# Reshaping a minibinder against a Bacillus zinc-finger protein

The surface this binder covers is a mix of greasy and polar chemistry. Arginines sit beside exposed leucine and isoleucine side chains on one helix, and aromatic rings jut from nearby loops. It belongs to a zinc-finger domain-containing protein from the Bacillus cereus group, and the sequence used here may be just one domain of it.

The target: MSARKKRIQILNLQDHYCLPCEHRTASHAYCIQNCNVGFKIHELGLALFPPENCYRQKSEKKWDSLCAKAISMKESGMEFSRIATILGCHANTIREQLKRRDLL

The starting binder, 79 residues long: SKKEEKEKKKIRKKALKVLKKQLKEAKKMRKSAPKGDKEAQTFYREAIEHYKEMIELVQQGKVPLPFHPFLNMLPNYNQ

Here is the predicted structure of the unmutated complex.
Amino acid sequence: MSARKKRIQILNLQDHYCLPCEHRTASHAYCIQNCNVGFKIHELGLALFPPENCYRQKSEKKWDSLCAKAISMKESGMEFSRIATILGCHANTIREQLKRRDLL
Amino acid sequence: SKKEEKEKKKIRKKALKVLKKQLKEAKKMRKSAPKGDKEAQTFYREAIEHYKEMIELVQQGKVPLPFHPFLNMLPNYNQ
């Protein structure tokens, strides 16, 4: 099933079943645990954006390497703007990644 | 009923605001991702496509569900 078909099916299920439901404002977790339609919508959503497949997990190795290079360059006296240019990314992104790793 | 249709319009307006904000953020994240990181580029391209299609479908009259998969992309994989 294509991604477009999954999006359409999610919205159609909501229109037909969830919009008139007395639990429409309930938490996501409640609907997943207590409703077959809620569970189906959740499964379709996971197929669109799997949490474990996420780019973030795979990119962490790349950012570990980039952060190590950035720290080495910074310790040699280089400015973040120059480091960003050499590493091919934005200085603000490098700062955010270093902060996440407690290296700033 | 008129009350239900008014409620649907409110939900759709709110959803469009969120979807448009997320589309803008996904485009920003794609530009910020390292140029050599094909996986990041692919992910943000898919996110952009997702939000564009959701906007189109909601504009056509679909009423969005609670947006757990759609809203939890920002800033994309903070979890």

All structures and outcomes here come from computation, and none is a measurement. Each step alters the parent, meaning the best design so far. Target residues are always marked as such, and the rest belong to the binder.

At the start, the binder's second helix lays H50, E53, M54 and L57 against the target's R4, R7, I8 and L11. The following loop reaches the target's N12, L19 and H28.

## Step 1: L57I

In this model, L57I appears to leave the binder far worse at binding. L57, on the second helix, rests against the target's I8 and L11, but with isoleucine no reliable complex emerges. The two side chains are isomers, so shape probably matters: isoleucine branches closer to the backbone. The parent stays.

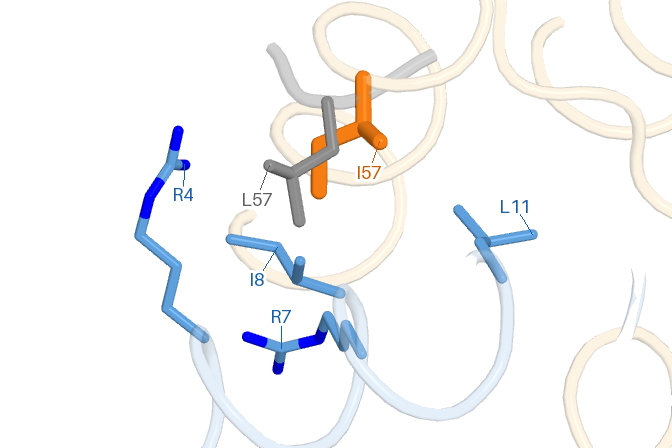
L57I near the target's R4, R7, I8 and L11, with the old side chain gray, the new one orange and target residues blue. Each close-up shows one of several predicted models, with close polar atoms joined by dashes; a bond that most other predictions lack is treated as absent in the text.

## Step 2: V63T

The predicted verdict on V63T is an improvement. This loop position keeps its contact with the target's L19 and adds a backbone hydrogen bond to the target's D15. Threonine is a polar near-match for valine, which may suit a spot between a leucine and an acid. The binder also resettles, with E39 forming a salt bridge to the target's K58. V63T is carried forward.

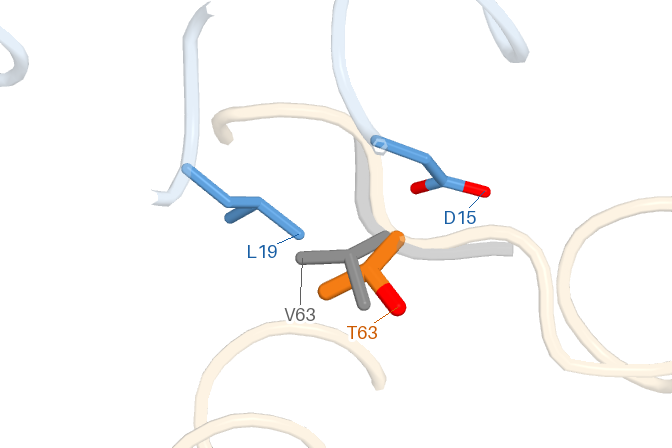
V63T with the target's D15 and L19.

## Step 3: E39I

The E39I variant is expected to bind about as well as its parent. Isoleucine gives up the second helix's salt bridge to the target's K58 and only grazes the target's N53, while F43 picks up the target's C54. The bridge seems dispensable, but with nothing gained overall, E39 remains.

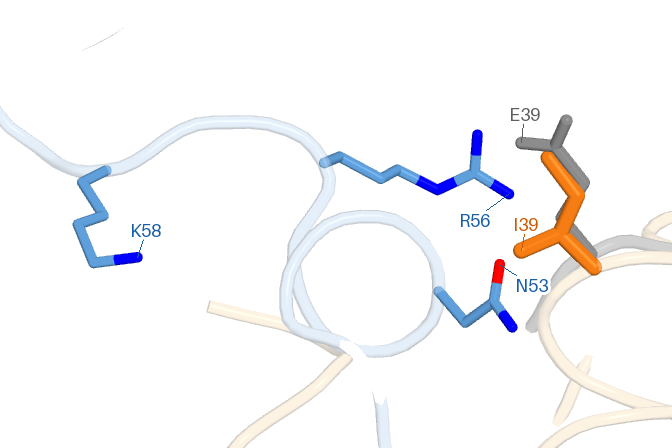
E39I with the target's N53, R56 and K58.

## Step 4: P64E + F70S + M73P

Next comes P64E + F70S + M73P, and the computed outcome is a steep decline. In the loop, position 64 lets go of the target's L11, and serine loses the phenylalanine's contact with the target's G45. On the third helix, P73 only brushes the target's F49, which methionine leaned on. Lost nonpolar contact is a plausible cause, though no single change can be blamed.

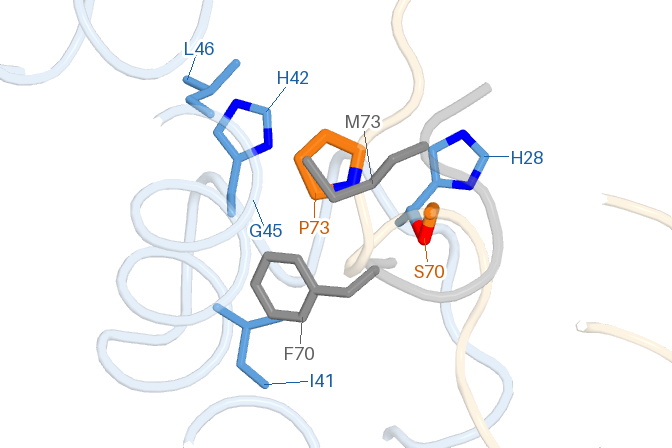
F70S and M73P near the target's H28, I41, H42, G45 and L46, with the old binder laid onto the new pose.

## Step 5: E53K + P64A

E53K + P64A sharply weakens predicted affinity, leaving no trustworthy binding arrangement. In the parent, E53 on the second helix forms salt bridges with the target's R4 and R7, and P64 touches the target's L11. Lysine would bring positive charge to those arginines and alanine would loosen the loop, so either could contribute.

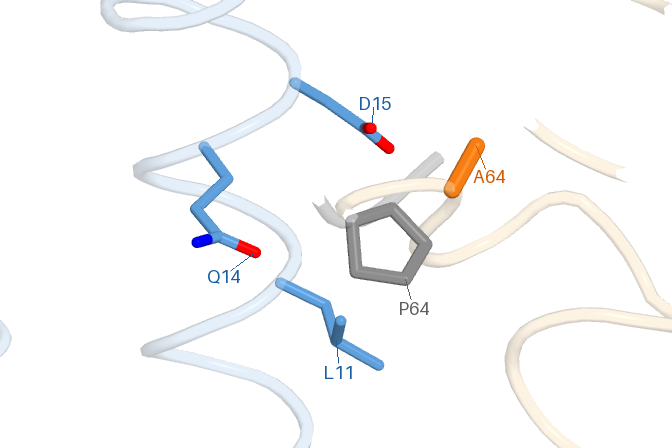
P64A near the target's L11, Q14 and D15, with the variant laid onto the earlier design's pose.

## Step 6: M54A + L57I + G61A

As modelled, M54A + L57I + G61A makes a much poorer binder, with no convincing placement on the target. Alanine removes most of the side chain that M54 sets against the target's R7 and L11, while G61, in the loop, only skims the target's D15. L57I is damaging alone, so we learn little about its companions.

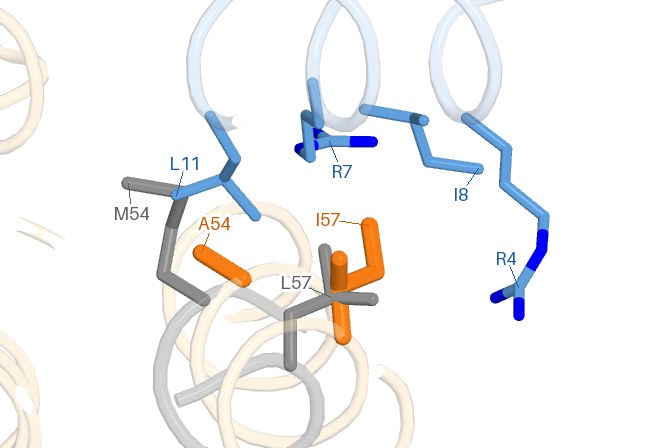
L57I and M54A with the target's R4, R7, I8 and L11.

## Step 7: K62L + P64V

K62L + P64V amounts to a large predicted setback. Both new loop residues still touch the target's L11, but leucine cannot make the lysine's hydrogen bond to the target's N12. The binder moves, and T63 slips off the target's L19. Replacing the rigid proline may reshape the loop, though the two changes cannot be separated.

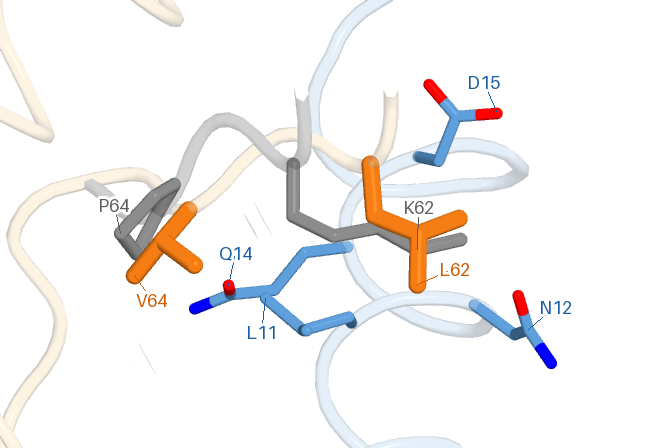
K62L and P64V with the target's L11, N12, Q14 and D15.

## Step 8: E53D

The E53D variant is predicted to bind much like its parent. The shorter aspartate lies less closely against the target's R4, yet keeps the salt bridges to both the target's R4 and R7 as the binder adjusts. Charge appears to count for more than length here. The parent keeps E53.

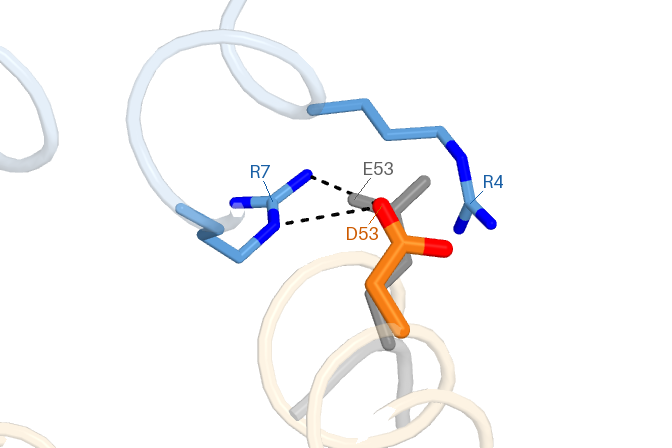
E53D with the target's R4 and R7.

## Step 9: A15S + F70W + M73P

With A15S + F70W + M73P, the computed outcome is an improvement. Where F70 touched the target's G45, tryptophan spreads across the target's I41, H42, G45, L46 and F49. Glycine has no side chain, so it plausibly leaves room for a broad ring among these largely nonpolar neighbors.

P73 keeps methionine's contact with the target's F49, and position 15, on the first helix, stays clear of the target. E39 loses its salt bridge as the binder repositions. Tryptophan is the likeliest contributor, but it is not tested alone. All three changes are carried forward.

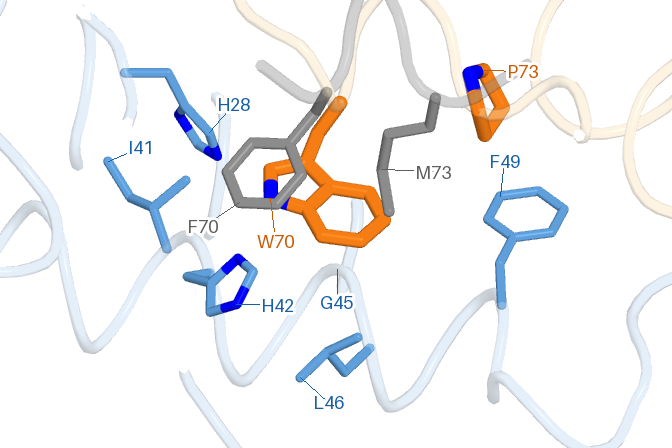
F70W and M73P with the target's H28, I41, H42, G45, L46 and F49.

## Step 10: L57G

L57G greatly lowers expected affinity, and the model finds no dependable complex. Glycine strips away the side chain that meets the target's I8 and L11, and it also tends to destabilize helices. Together with step 1, this suggests a need for both leucine's bulk and its shape.

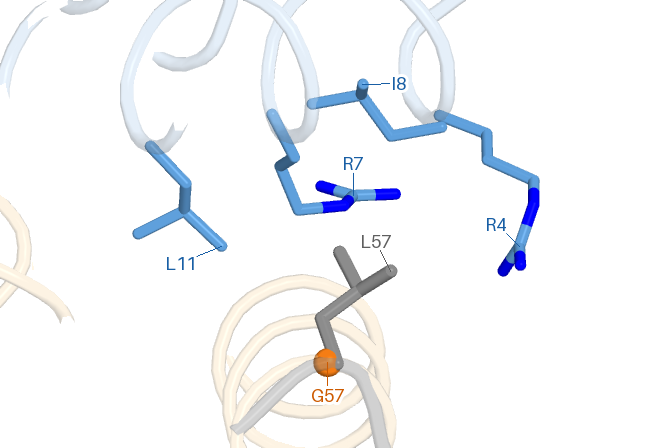
L57G near the target's R4, R7, I8 and L11, with the variant laid onto the earlier design's pose.

## Step 11: H50Q + M54L

In the model, H50Q + M54L leaves binding far weaker. On the second helix, glutamine still touches the target's R7 and F49, but its hydrogen bond goes to the backbone of the target's L48 instead of the target's R7. Leucine loses methionine's reach to the target's L11. These losses may outweigh the new contacts L65 makes as the binder shifts.

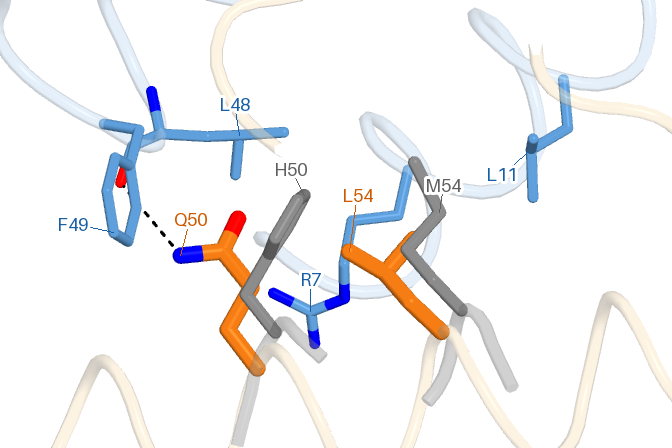
H50Q and M54L with the target's R7, L11, L48 and F49.

## Step 12: E46Q + K62Y

The prediction for E46Q + K62Y is an improvement. Tyrosine trades the lysine's hydrogen bond to the target's N12 for a snug fit against the target's L11 and N12, and L65 gains a backbone hydrogen bond to the target's Q14. A ring may cover this partly polar patch better than a flexible chain.

Position 46, on the second helix, grazes the target's F49 before and after, but losing its charge could still matter. Both changes enter the parent.

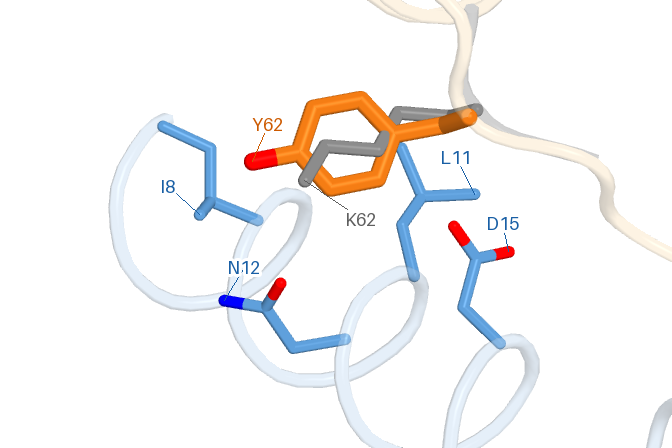
K62Y with the target's I8, L11, N12 and D15.

## Step 13: H50R + H68Y + W70V

The H50R + H68Y + W70V variant is computed to bind far more weakly than its parent, with no credible docking. Arginine puts positive charge where H50 bonded to the target's R7, and valine is too small to cover the tryptophan's patch. Tyrosine enlarges a loop residue that touched the target's Q14. Any of these could be responsible.

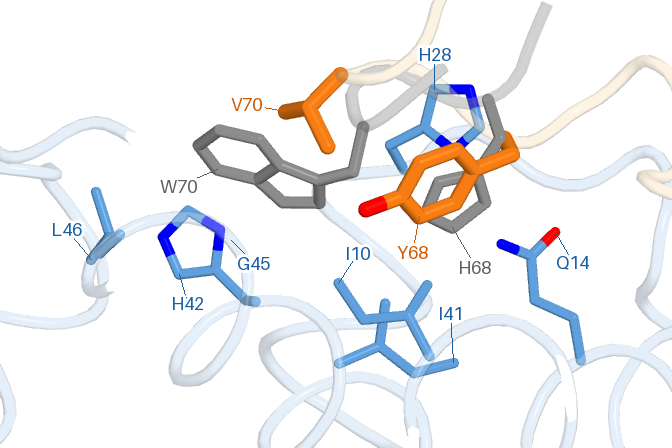
W70V and H68Y near the target's I10, Q14, H28, I41, H42, G45 and L46, with the variant laid onto the earlier design's pose.

## Step 14: M54R + T63F + F67W

After M54R + T63F + F67W, predicted binding falls steeply and the binder's placement becomes uncertain. Arginine at 54 would face the target's R7 and L11, a poor setting for positive charge. Phenylalanine may crowd the loop where T63 meets the target's D15 and L19. F67, also in the loop, had no lasting target contact to lose.

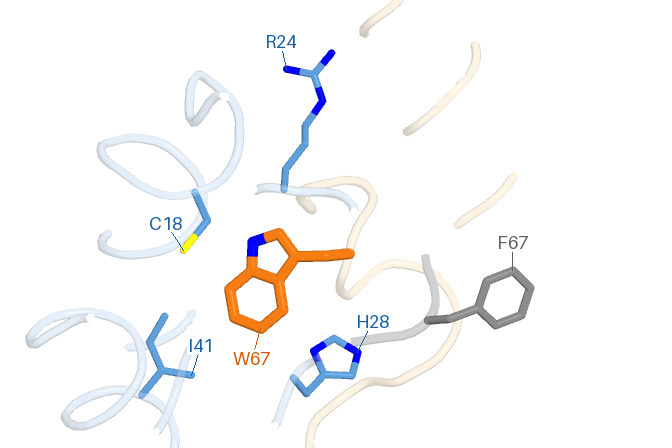
F67W near the target's C18, R24, H28 and I41, with the variant laid onto the earlier design's pose.

## Step 15: M54W + W70H + P73F

M54W + W70H + P73F cuts modelled affinity severely. W54 keeps methionine's partners and adds the target's I10, and F73 still meets the target's F49. However, H70 leaves the tryptophan's patch for the target's I10, and H50 loses the target's R7 and F49. Extra bulk may push the binder out of its seat while the smaller ring fails to hold it.

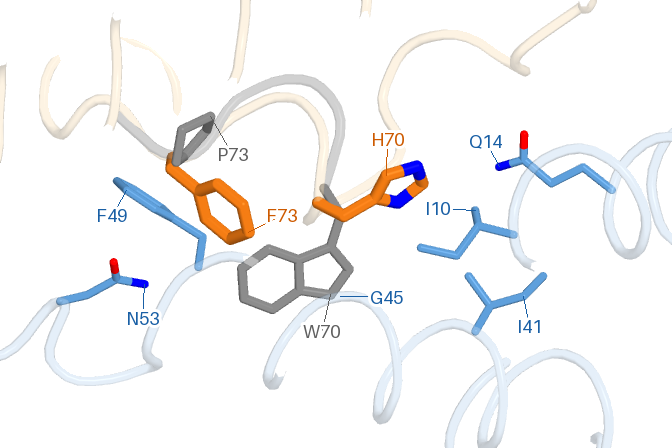
W70H and P73F near the target's I10, Q14, I41, G45, F49 and N53, with the old binder laid onto the new pose.

## Step 16: G61V

G61V comes out as a predicted setback. Both residues only skim the target's D15, and a few contacts even appear elsewhere, so the interface does not explain the result. Just past the second helix, the loop may need a backbone bend that glycine makes more easily.

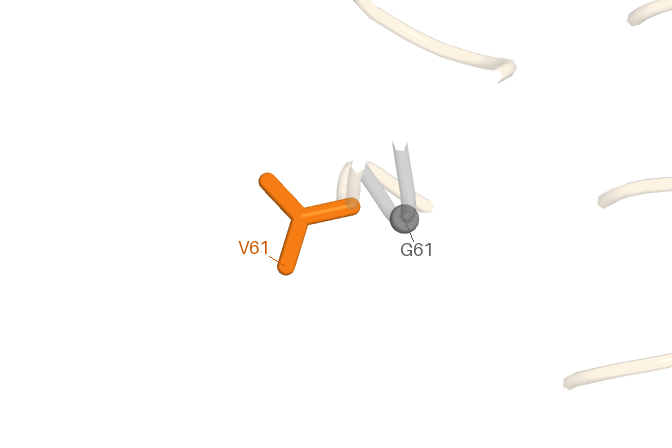
G61V, with the old binder laid onto the new pose and no target residue close enough to draw.

## Step 17: E39Y + E53K

The E39Y + E53K variant is expected to be much weaker than its parent, and yields no reliable complex. E39 has no persistent target contact by now, whereas E53 still pairs with the target's R4 and R7. As in step 5, charge reversal is the natural suspect, although E53K never appears alone.

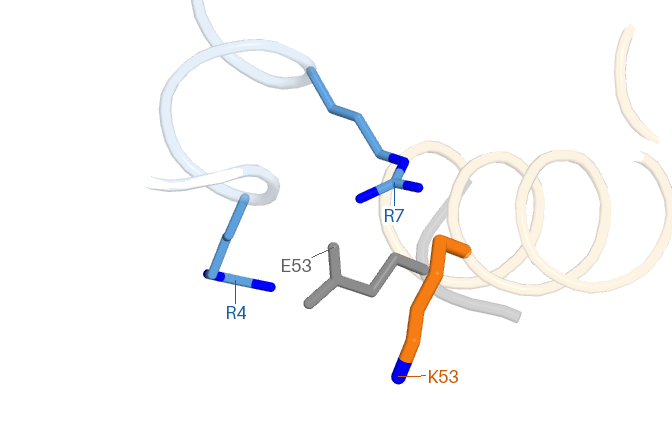
E53K with the target's R4 and R7.

## Step 18: L57V

L57V brings a large decline in computed binding. Valine still touches the target's I8 and L11, but the binder shifts and L65 loses its backbone hydrogen bond to the target's Q14. Like isoleucine, valine branches near the backbone and suits helices less well than leucine. Touching the same partners is apparently not enough.

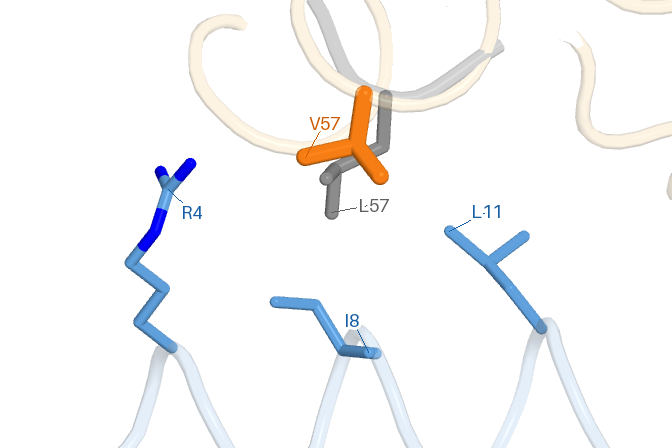
L57V near the target's R4, I8 and L11, with the old binder laid onto the new pose.

## The resulting design

The best design is the one from step 12, carrying A15S + E46Q + K62Y + V63T + F70W + M73P. It is predicted to bind far better than the start, with a confidently modelled interface.

Its sequence: SKKEEKEKKKIRKKSLKVLKKQLKEAKKMRKSAPKGDKEAQTFYRQAIEHYKEMIELVQQGYTPLPFHPWLNPLPNYNQ

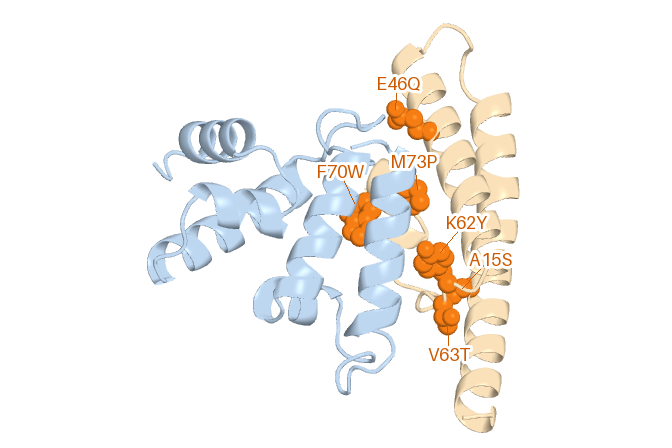
The final complex, with the target pale blue, the binder pale orange and side chains that differ from the start as orange spheres.

## What this target wants

Along the second helix, the predictions favor leucine at 57 against the target's I8 and L11, the clearest single-position result. They also favor an acid of either length at 53, facing the target's R4 and R7. H50 and M54 look worth keeping, though their replacements always come with other changes.

In the loop, the predictions favor glycine at 61 and threonine at 63, beside the target's D15 and L19. With less certainty, they favor tyrosine at 62 and proline at 64 over the target's L11, and tryptophan at 70 across the patch around the target's G45.

The modelled results argue against isoleucine, valine or glycine at 57, and valine at 61. More tentatively, they discourage positive charge facing the target's arginines and smaller side chains at 70.